Engineer: Which surface of the target does this binder cover?

Analyst: The target is a bacterial nucleoside 2-deoxyribosyltransferase, and the binder lies across a patch of helices and neighbouring loops, with exposed hydrophobic side chains among polar ones. All structures and outcomes here are computed, not measured.

Engineer: Here is the target: MEDKGTPKVYLAVPIVNYYDSEITSLLGKILTDLGFEISSPWVLSGKDVGKTPEEIFFRDINAVKDSDILLAEISKPSHGVGMEVMQAYVSKKRIILVAREDSNISFLVRGIPGAILVEYSDYVDLEGKLRKILKEMTLL

And here is the starting 89-residue minibinder: MTYEEFLKKFARILYETDEKLEEAIENAEDEEEKARREDAWAESEEQGAVIFLTAAELEENSDSDSPEFKEALDQLIEVIEAVIDILLQ

Backbone model:
């Protein structure tokens, strides 16, 4: 019986404003520990060097289309993350949204059919919930 | 315009809007003006996401070579430009 291949996850986090290297590193570690390929590795470094905004945006949108799952941290607003989530929805990707419990999450993203919203109180809570959801997705 | 041209122009508009709003927040004279400018940033983000969603749904569900699709993308650029003009006043 053949595996379906390594699932690809687009990790969507704010880079320009509100970049949080601690949560980004945690999410990246969870994904790699569970055997996912990260289709957006540039977010782990936190900066894009030598690229125009157009080049970044086009690269990012195409990487979302090329992924199986979008995992987005949405506690703070971000133009890039919002558009990446919308692209994942239109492209019929599986969507996981993680947000702090005290976040004011936009009504648009809360209404995405089939998206999984993971609200968390701290990083231990986030990790436990997210690992369970991701393990269940790999049984497909 | 083509969808590729739309994406490039849309990204440029939002990048420039981020820079203008960041500067405006830094230059706010008091906490009320800062809060108003932060609210404008959040509104710009949501409106940008709505307009992008509209364009992305059209691209996924339309003949990308059709004149109607290309004209719709032109109109969406006009809409985001008008929205940003209002928010930056």
């Amino acid at each position: 019986m053949e595996d379906k291949g390594t699932p690809k996850v687009y990790l969507a986090v704010p880079i320009v404003n509100y970049y949080d290297s601690e949560i980004t590193s945690l999410l990246g570690k969870i994904l790699t520990d569970l055997g996912f390929e990260i289709s957006s590795p540039w977010v782990l470094s936190g900066k894009d060097v030598g690229k125009t905004p157009e080049e970044i945006f086009f690269r990012d949108i195409n990487a979302v289309k090329d992924s199986d799952i979008l995992l987005a941290e949405i506690s703070k607003p971000s133009h890039g993350v919002g558009m990446e989530v919308m692209q994942a929805y239109v492209s019929k990707k599986r969507i996981i949204l993680v947000a702090r419990e005290d976040s004011n999450i936009s009504f648009l993203v809360r209404g995405i059919p089939g998206a999984i919203l993971v609200e968390y109180s701290d990083y231990v809570d986030l990790e436990g919930k997210l690992r369970k959801i991701l393990k269940e997705m790999t049984l497909l | 315009m083509t969808y590729e041209e739309f994406l490039k122009k849309f990204a440029r508009i939002l990048y420039e809007t981020d820079e203008k709003l960041e500067e405006a927040i830094e230059n706010a004279e008091d906490e009320e003006e800062k809060a108003r400018r932060e609210d404008a940033w959040a509104e710009s983000e949501e409106q940008g996401a709505v307009i992008f969603l509209t364009a992305a749904e059209l691209e996924e569900n339309s003949d990308s070579d059709s004149p109607e699709f290309k004209e719709a993308l032109d109109q969406l650029i006009e809409v985001i430009e008008a929205v940003i003009d209002i928010l930056l006043q």

How does the binder sit?

Analyst: Its first helix runs past the target's Pro53, Glu54, Phe57 and Phe58 toward His79. Its second covers the target's loop from Pro77 to Ser78 and the helix bearing His79, Met83 and Met86. Each variant changes the binder and is compared with the incumbent, the best design so far.

Engineer: What does Glu4Met/Glu59Gln do?

Analyst: It ranks worse than the start. Binder Glu4, in the first helix, lies against the target's Phe58, while Glu59 has no steady partner. The variant cannot be placed with confidence, so the contacts offer no explanation.

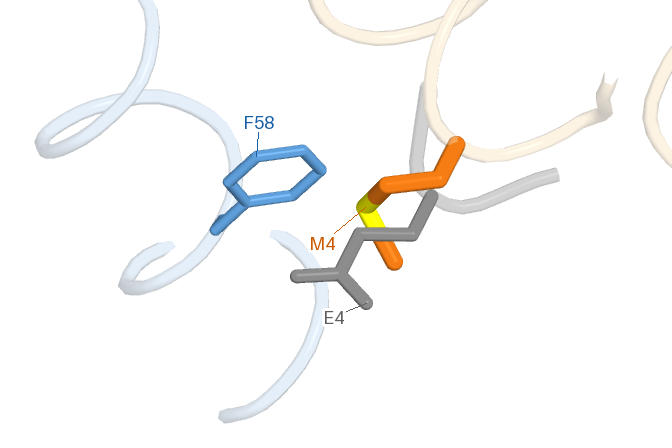
Glu4Met is shown beside target Phe58, with the old side chain gray, the new one orange and target residues blue. The close-ups each come from a single predicted structure, whose polar contacts are dashed; the text goes by what most predictions agree on, which may be fewer bonds.

Engineer: And Tyr15Phe/Val50Lys?

Analyst: The ranking is about level, so the incumbent stays. Either ring at binder position 15 rests on target Pro53, suggesting the hydroxyl is dispensable. Position 50 only grazes target Leu108 before and after, though binder Glu46 gains a hydrogen bond to target Ser106.

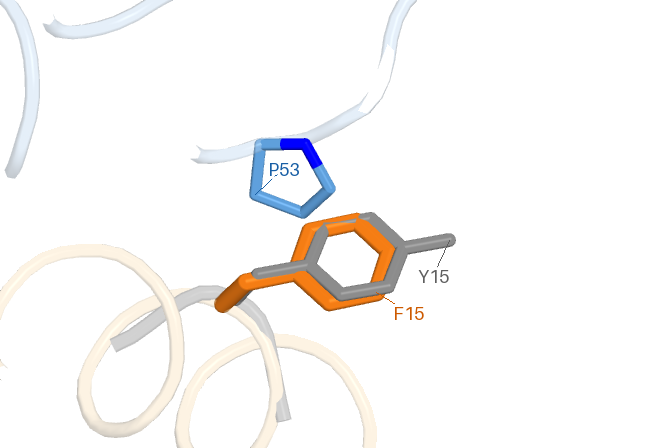
Tyr15Phe is shown with target Pro53.

Engineer: What about Tyr3Leu/Arg12Lys/Ser44Thr?

Analyst: This ranks far worse, and its placement is uncertain. Binder Tyr3 has no regular contact, but Arg12 lies against target Pro53 and forms a salt bridge with Glu54, and binder Ser44 hydrogen-bonds to target His79. Lysine keeps the charge without arginine's broad hydrogen-bonding head, and threonine adds a branch. Either could matter.

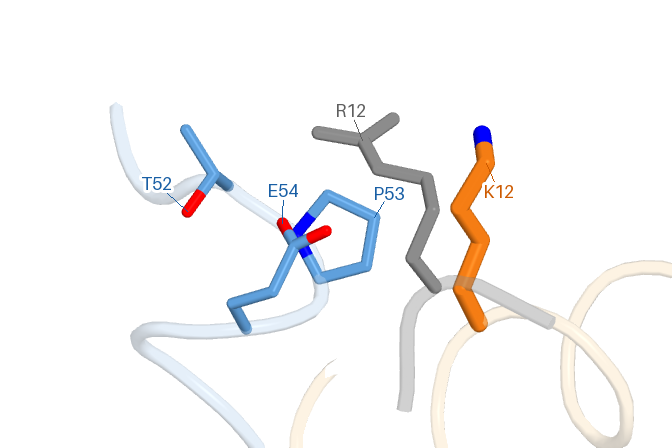
Arg12Lys is shown near target Thr52, Pro53 and Glu54.

Engineer: How does Lys8Arg/Ala42Ile fare?

Analyst: It ranks better and becomes the incumbent. Binder Lys8 touches target Glu54, whereas arginine also reaches Phe58. In the second helix, Ala42 has no steady contact, but isoleucine meets the target's loop residues Pro77 and Asn104. Both plausibly bury more surface, and the credit cannot be divided.

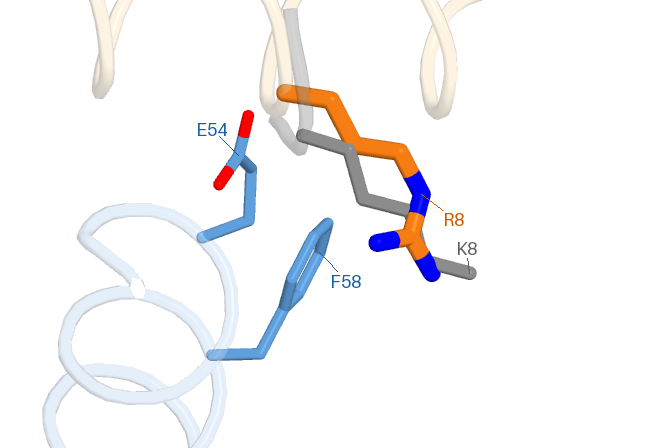
Lys8Arg is shown with target Glu54 and Phe58.

Engineer: What happens with Arg12Tyr/Glu60Tyr?

Analyst: A far weaker binder is expected, with no reliable placement. Tyrosine cannot make binder Arg12's salt bridge to target Glu54, while binder Glu60 only brushes target Val90. Since the variant with Lys12 also fares badly, arginine itself may matter, although neither isolates it.

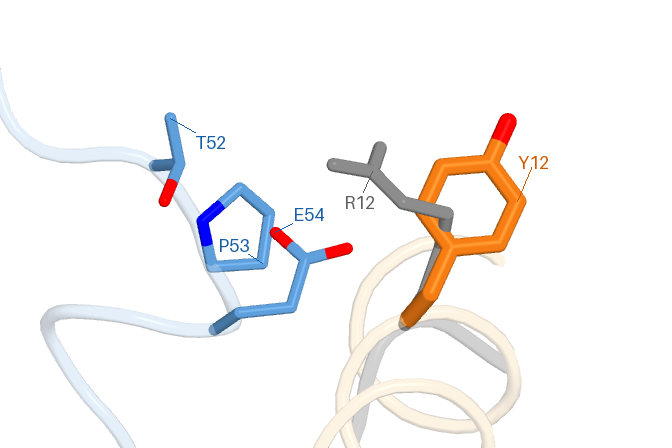
Arg12Tyr is shown near target Thr52, Pro53 and Glu54.

Engineer: And Leu14Phe/Glu22Leu?

Analyst: That pair ranks worse. Binder Phe14 still touches target His79 and Met83, but the backbone hydrogen bond from position 14 to His79 disappears, as does binder Asp18's bond to the His79 backbone. Leucine at binder position 22 stays against target Asn17 but cannot hydrogen-bond as glutamate does. These polar losses may outweigh the packing gained elsewhere.

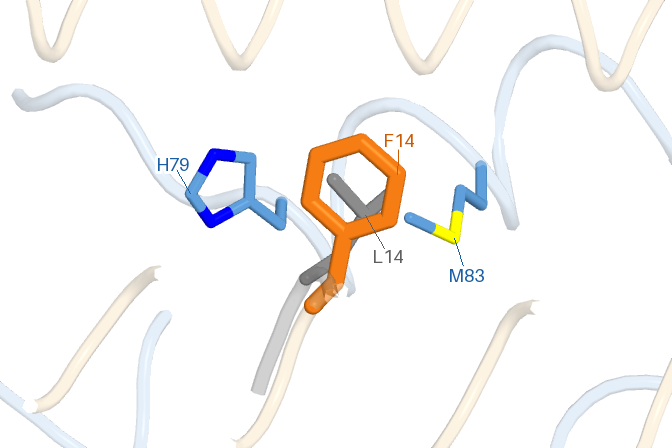
Leu14Phe is shown with target His79 and Met83.

Engineer: Where does Leu7Phe/Glu45Asp/Glu57Met land?

Analyst: It ranks far worse, and the complex is too uncertain to read. In the incumbent, binder Leu7 sits against target Phe57 and Phe58, and binder Glu45 follows target Pro77 to His79, hydrogen-bonding to the Ser78 backbone. Binder Glu57 hardly reaches target Tyr89. Crowding at position 7 or lost reach at 45 could be responsible.

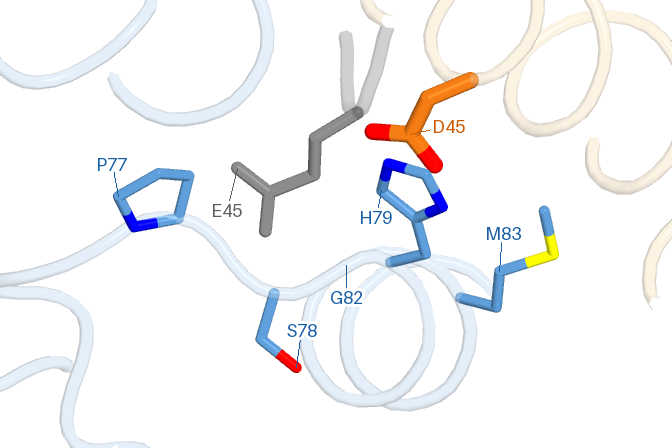
Glu45Asp is shown with target Pro77, Ser78, His79, Gly82 and Met83.

Engineer: What about Arg8Lys/Leu14Gln/Phe52Ser?

Analyst: The prediction is a far weaker binder, without a dependable arrangement. Binder position 8 reverts to lysine, and two hydrophobic residues turn polar: Leu14, which covers target His79 and Met83, and Phe52, which covers target Phe57, Met83, Met86 and Gln87. That probably leaves a greasy surface poorly matched.

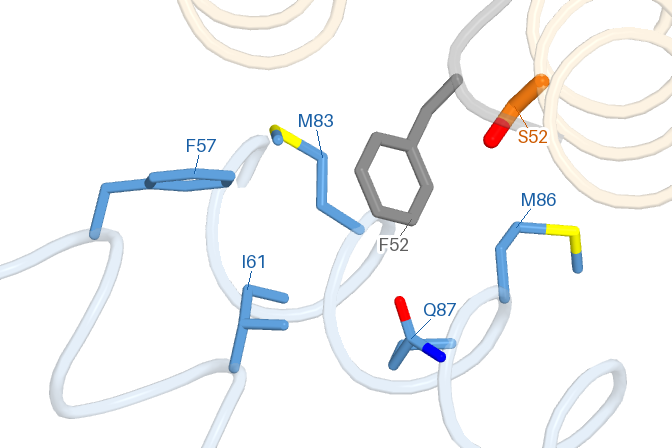
Phe52Ser is shown with target Phe57, Ile61, Met83, Met86 and Gln87.

Engineer: How about Ala49Met/Ala56Gln?

Analyst: This ranks far better and takes over as incumbent. Binder Ala49, in the second helix, touches only target Met86. The long, flexible methionine extends into a hydrophobic pocket formed by target Gly82, Met83, Val85, Met86, Leu108 and Val109. Binder Gln56 keeps alanine's contact with target Val90 and adds a hydrogen bond to Gln87, while binder Phe52 now reaches target Ile61. Filling the pocket looks important, but the changes arrive together.

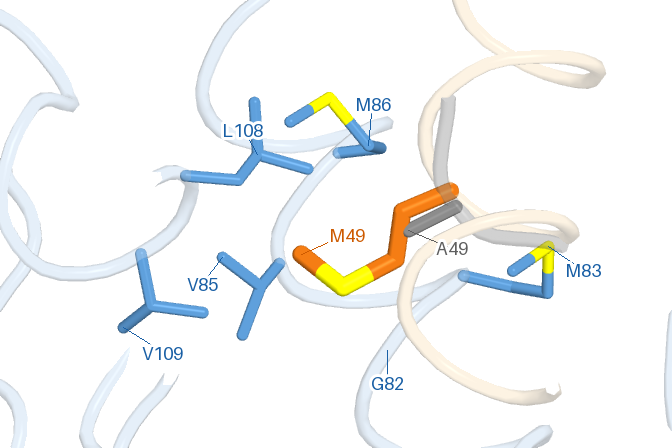
Ala49Met is shown among target Gly82, Met83, Val85, Met86, Leu108 and Val109.

Engineer: And Met49Leu/Glu60Ile?

Analyst: A far weaker binder is predicted. Binder Leu49 keeps target Gly82, Met86 and Leu108 but loses Met83, Val85 and Val109, and binder Glu45 loses its bond to the target's Ser78 backbone. Position 60 gives up only a faint touch on target Val90. The pocket seems to need methionine's reach as well as its hydrophobicity.

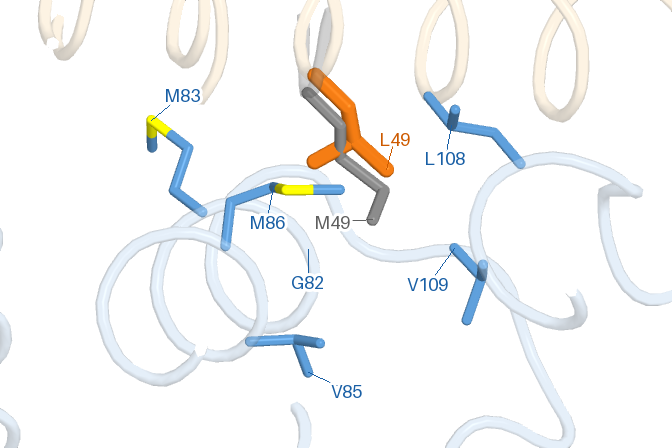
Met49Leu is shown among target Gly82, Met83, Val85, Met86, Leu108 and Val109.

Engineer: What does Met49Ala/Phe52Tyr give?

Analyst: It also ranks far worse. Binder Ala49 retreats to target Met86 alone. Binder Tyr52 gains a hydrogen bond to target Gln87 but loses Ile61, and binder Trp41 leaves target Asn17 and Tyr18. The emptied pocket is a likely cause, so tyrosine's own effect is unclear.

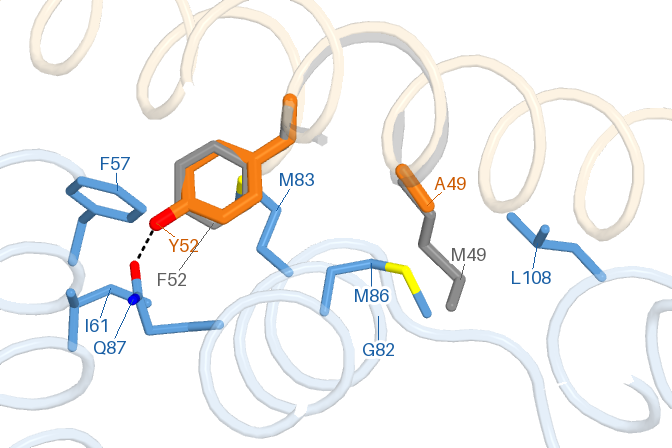
Phe52Tyr and Met49Ala are shown with target residues including Phe57, Ile61, Met86 and Gln87.

Engineer: And Glu38Trp/Phe52Val?

Analyst: The variant ranks far worse. Binder Glu38 only skims target Tyr18 and Lys76, whereas tryptophan settles against Lys76 and Pro77. But binder Val52 keeps just target Met83, losing Phe57, Ile61, Met86 and Gln87. Extra contact at the rim apparently cannot replace a ring at the centre.

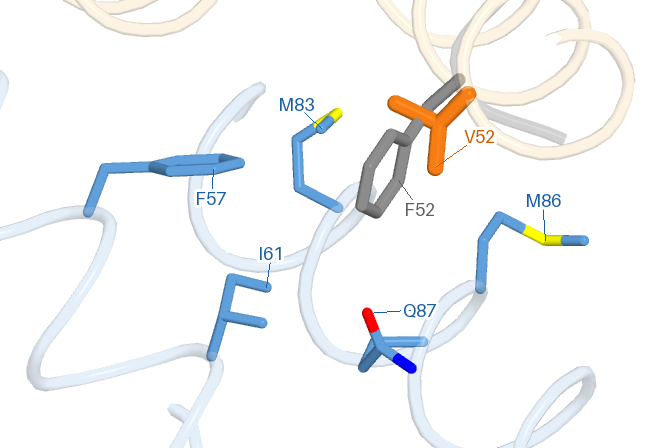
Phe52Val is shown with target Phe57, Ile61, Met83, Met86 and Gln87.

Engineer: How does Ser44Asp/Glu45Asn compare?

Analyst: It is expected to be a far weaker binder. Binder Asp44 still hydrogen-bonds to target His79, though the backbone bond at that position goes. Binder Asn45 keeps the bond to the target's Ser78 backbone and adds one to that of His79. Binder Trp41, Met49 and Leu53 each lose some packing, but the contacts do not clearly explain so large a drop.

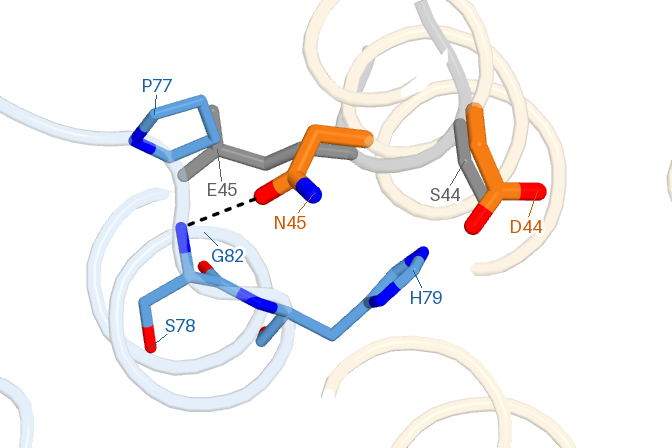
Glu45Asn and Ser44Asp are shown with target Pro77, Ser78, His79 and Gly82.

Engineer: What about Asp39Asn/Glu46Asp/Gly48Ala?

Analyst: That variant ranks better and is the new incumbent. All three lie in the binder's second helix. Asn39 turns a glancing contact with target Asn104 into a hydrogen bond. Asp46 stays against target Leu108 and bonds to Ser106. Ala48 puts a methyl group against target Met83, which glycine scarcely reaches, and alanine generally steadies helices. Binder Glu45 also gains a bond to the target's Gly82 backbone, while a few contacts elsewhere fade. No single change can claim the gain.

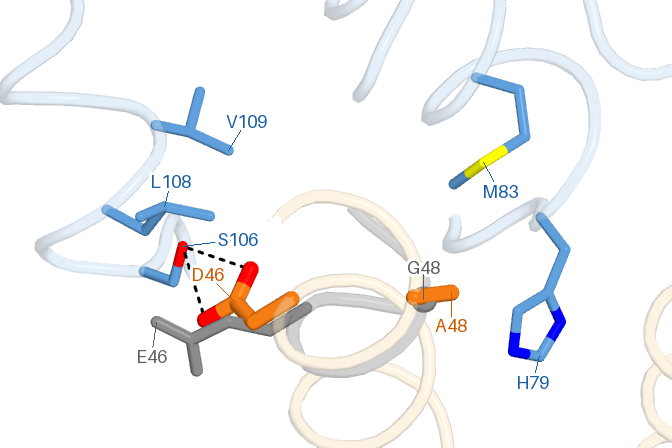
Glu46Asp and Gly48Ala are shown with target His79, Met83, Ser106, Leu108 and Val109.

Engineer: And Leu14Tyr/Gln56Ala?

Analyst: It ranks worse. Binder Tyr14 keeps target His79 and Met83 and adds a backbone hydrogen bond to His79, but binder Ala56 loses both target Gln87 and Val90. Binder Ala48 also leaves target Met83, and Glu45 loses its bond to target Ser78. Either the lost glutamine or the bulkier ring could be the cost.

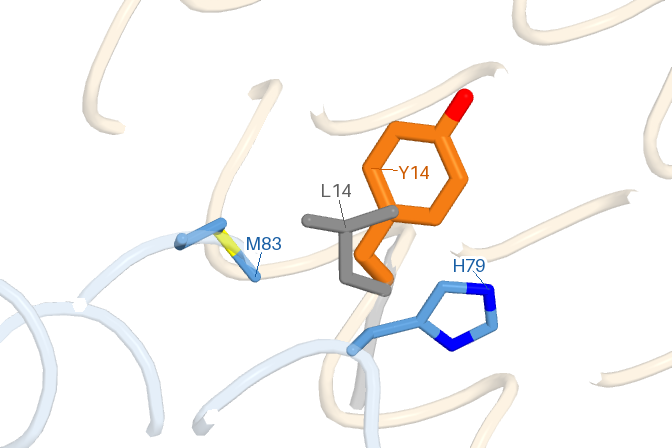
Leu14Tyr is shown with target His79 and Met83.

Engineer: What follows from Asp18Pro/Leu53Ile?

Analyst: The expected result is a far weaker binder. Binder Asp18 hydrogen-bonds to both the side chain and backbone of target His79. Proline merely touches it and tends to disrupt a helix. Binder position 53 shifts from target Met86 to Tyr89 and Val90. Binder Asn39 and Glu45 lose their hydrogen bonds too, suggesting a wider disturbance.

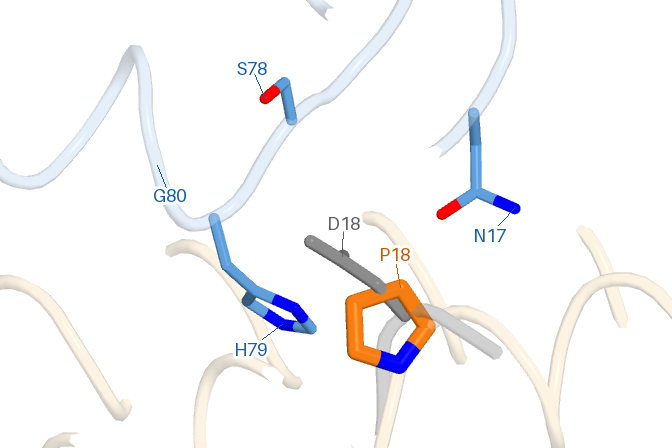
Asp18Pro is shown with target Asn17, Ser78, His79 and Gly80.

Engineer: How does Ala11Trp/Asp18Gln do?

Analyst: It ranks far worse. Binder Ala11 touches target Phe57, and tryptophan adds Gly80, Met83 and a bond to the Pro53 backbone. Yet binder Leu7, Arg12 and Tyr15 each lose a contact, as if the large ring displaces the first helix. Binder Gln18 keeps only the backbone bond to target His79, which may also contribute.

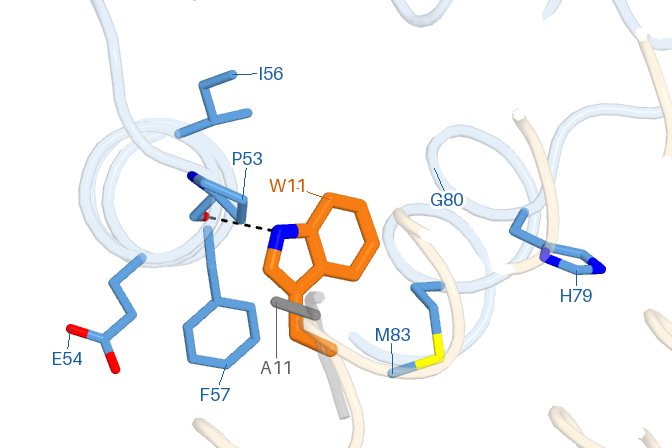
Ala11Trp is shown with target residues including Pro53, Phe57, Gly80 and Met83.

Engineer: And Asp18Ser/Leu21Phe/Glu45Asp?

Analyst: This one ranks worse. Binder Ser18 bonds to target His79 but no longer to its backbone, while Phe21 leans on that histidine, which leucine hardly reaches. The shorter binder Asp45 loses its bonds to the target's Ser78 and Gly82 backbones, and binder Met49 loses target Val85 and Val109. The new contacts seem too little to compensate.

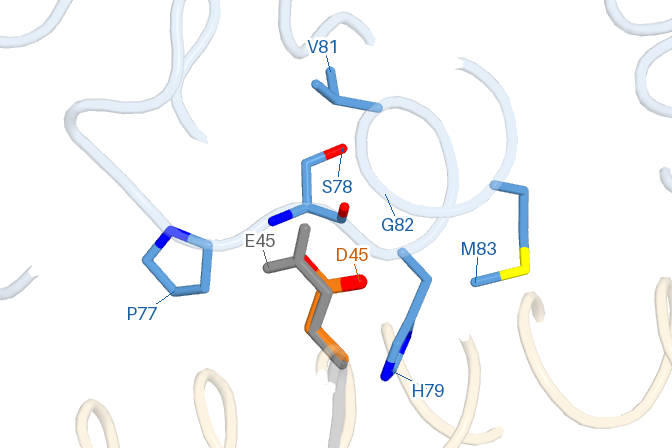
Glu45Asp is shown with target residues including Ser78, His79 and Gly82.

Engineer: What about Arg8Tyr/Leu14Val?

Analyst: A weaker binder is predicted. Binder Tyr8 still touches target Glu54 and Phe58, but has no positive charge to complement the glutamate. The smaller binder Val14 keeps target His79 and loses Met83. Leucine may simply fit best, since larger, smaller and polar replacements all occur in lower-ranked variants, though never alone.

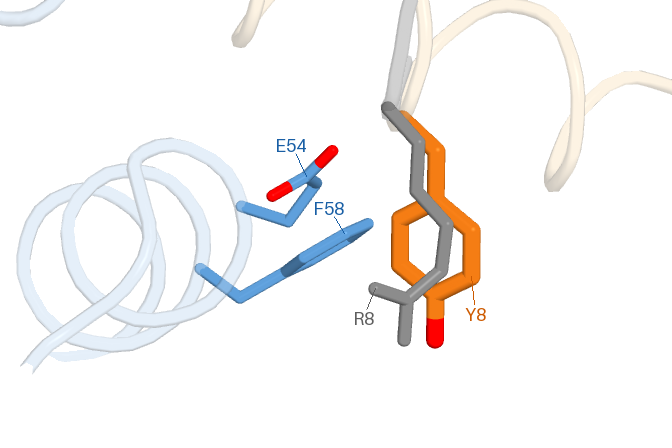
Arg8Tyr is shown with target Glu54 and Phe58.

Engineer: Which design is best overall?

Analyst: The one carrying Lys8Arg/Asp39Asn/Ala42Ile/Glu46Asp/Gly48Ala/Ala49Met/Ala56Gln. It ranks far better than the start, and its interface is predicted with confidence.

Its sequence is: MTYEEFLRKFARILYETDEKLEEAIENAEDEEEKARRENAWIESEDQAMVIFLTAQELEENSDSDSPEFKEALDQLIEVIEAVIDILLQ

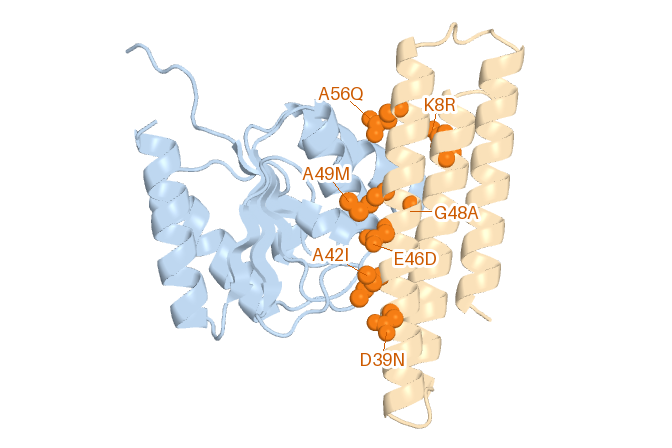
The whole final complex is shown, with the target pale blue, the binder pale orange and side chains that differ from the start as orange spheres.

Engineer: So what does this target want from a binder?

Analyst: The predictions favor a well-filled hydrophobic centre. Binder Met49 reaches into the pocket by target Val85, Met86 and Val109, Phe52 spreads across target Phe57, Ile61 and Met86, and Leu14 and a small Ala48 flank target Met83.

Around that centre, they favor polar side chains of matching length. Binder Asp18 and Ser44 engage target His79, Glu45 reaches the nearby backbone, and Arg12 pairs with target Glu54, with Arg8 alongside. At the edges, binder Asn39, Asp46 and Gln56 bond to target Asn104, Ser106 and Gln87 respectively, and Ile42 covers target Pro77.

They disfavor shrinking binder positions 45, 49 or 52, replacing Arg12 or Asp18, and putting large rings at 11 or 14. These are inferences from changes made in combination, but they suggest that adding contacts is not enough if the central packing or the hydrogen bonds around target His79 give way.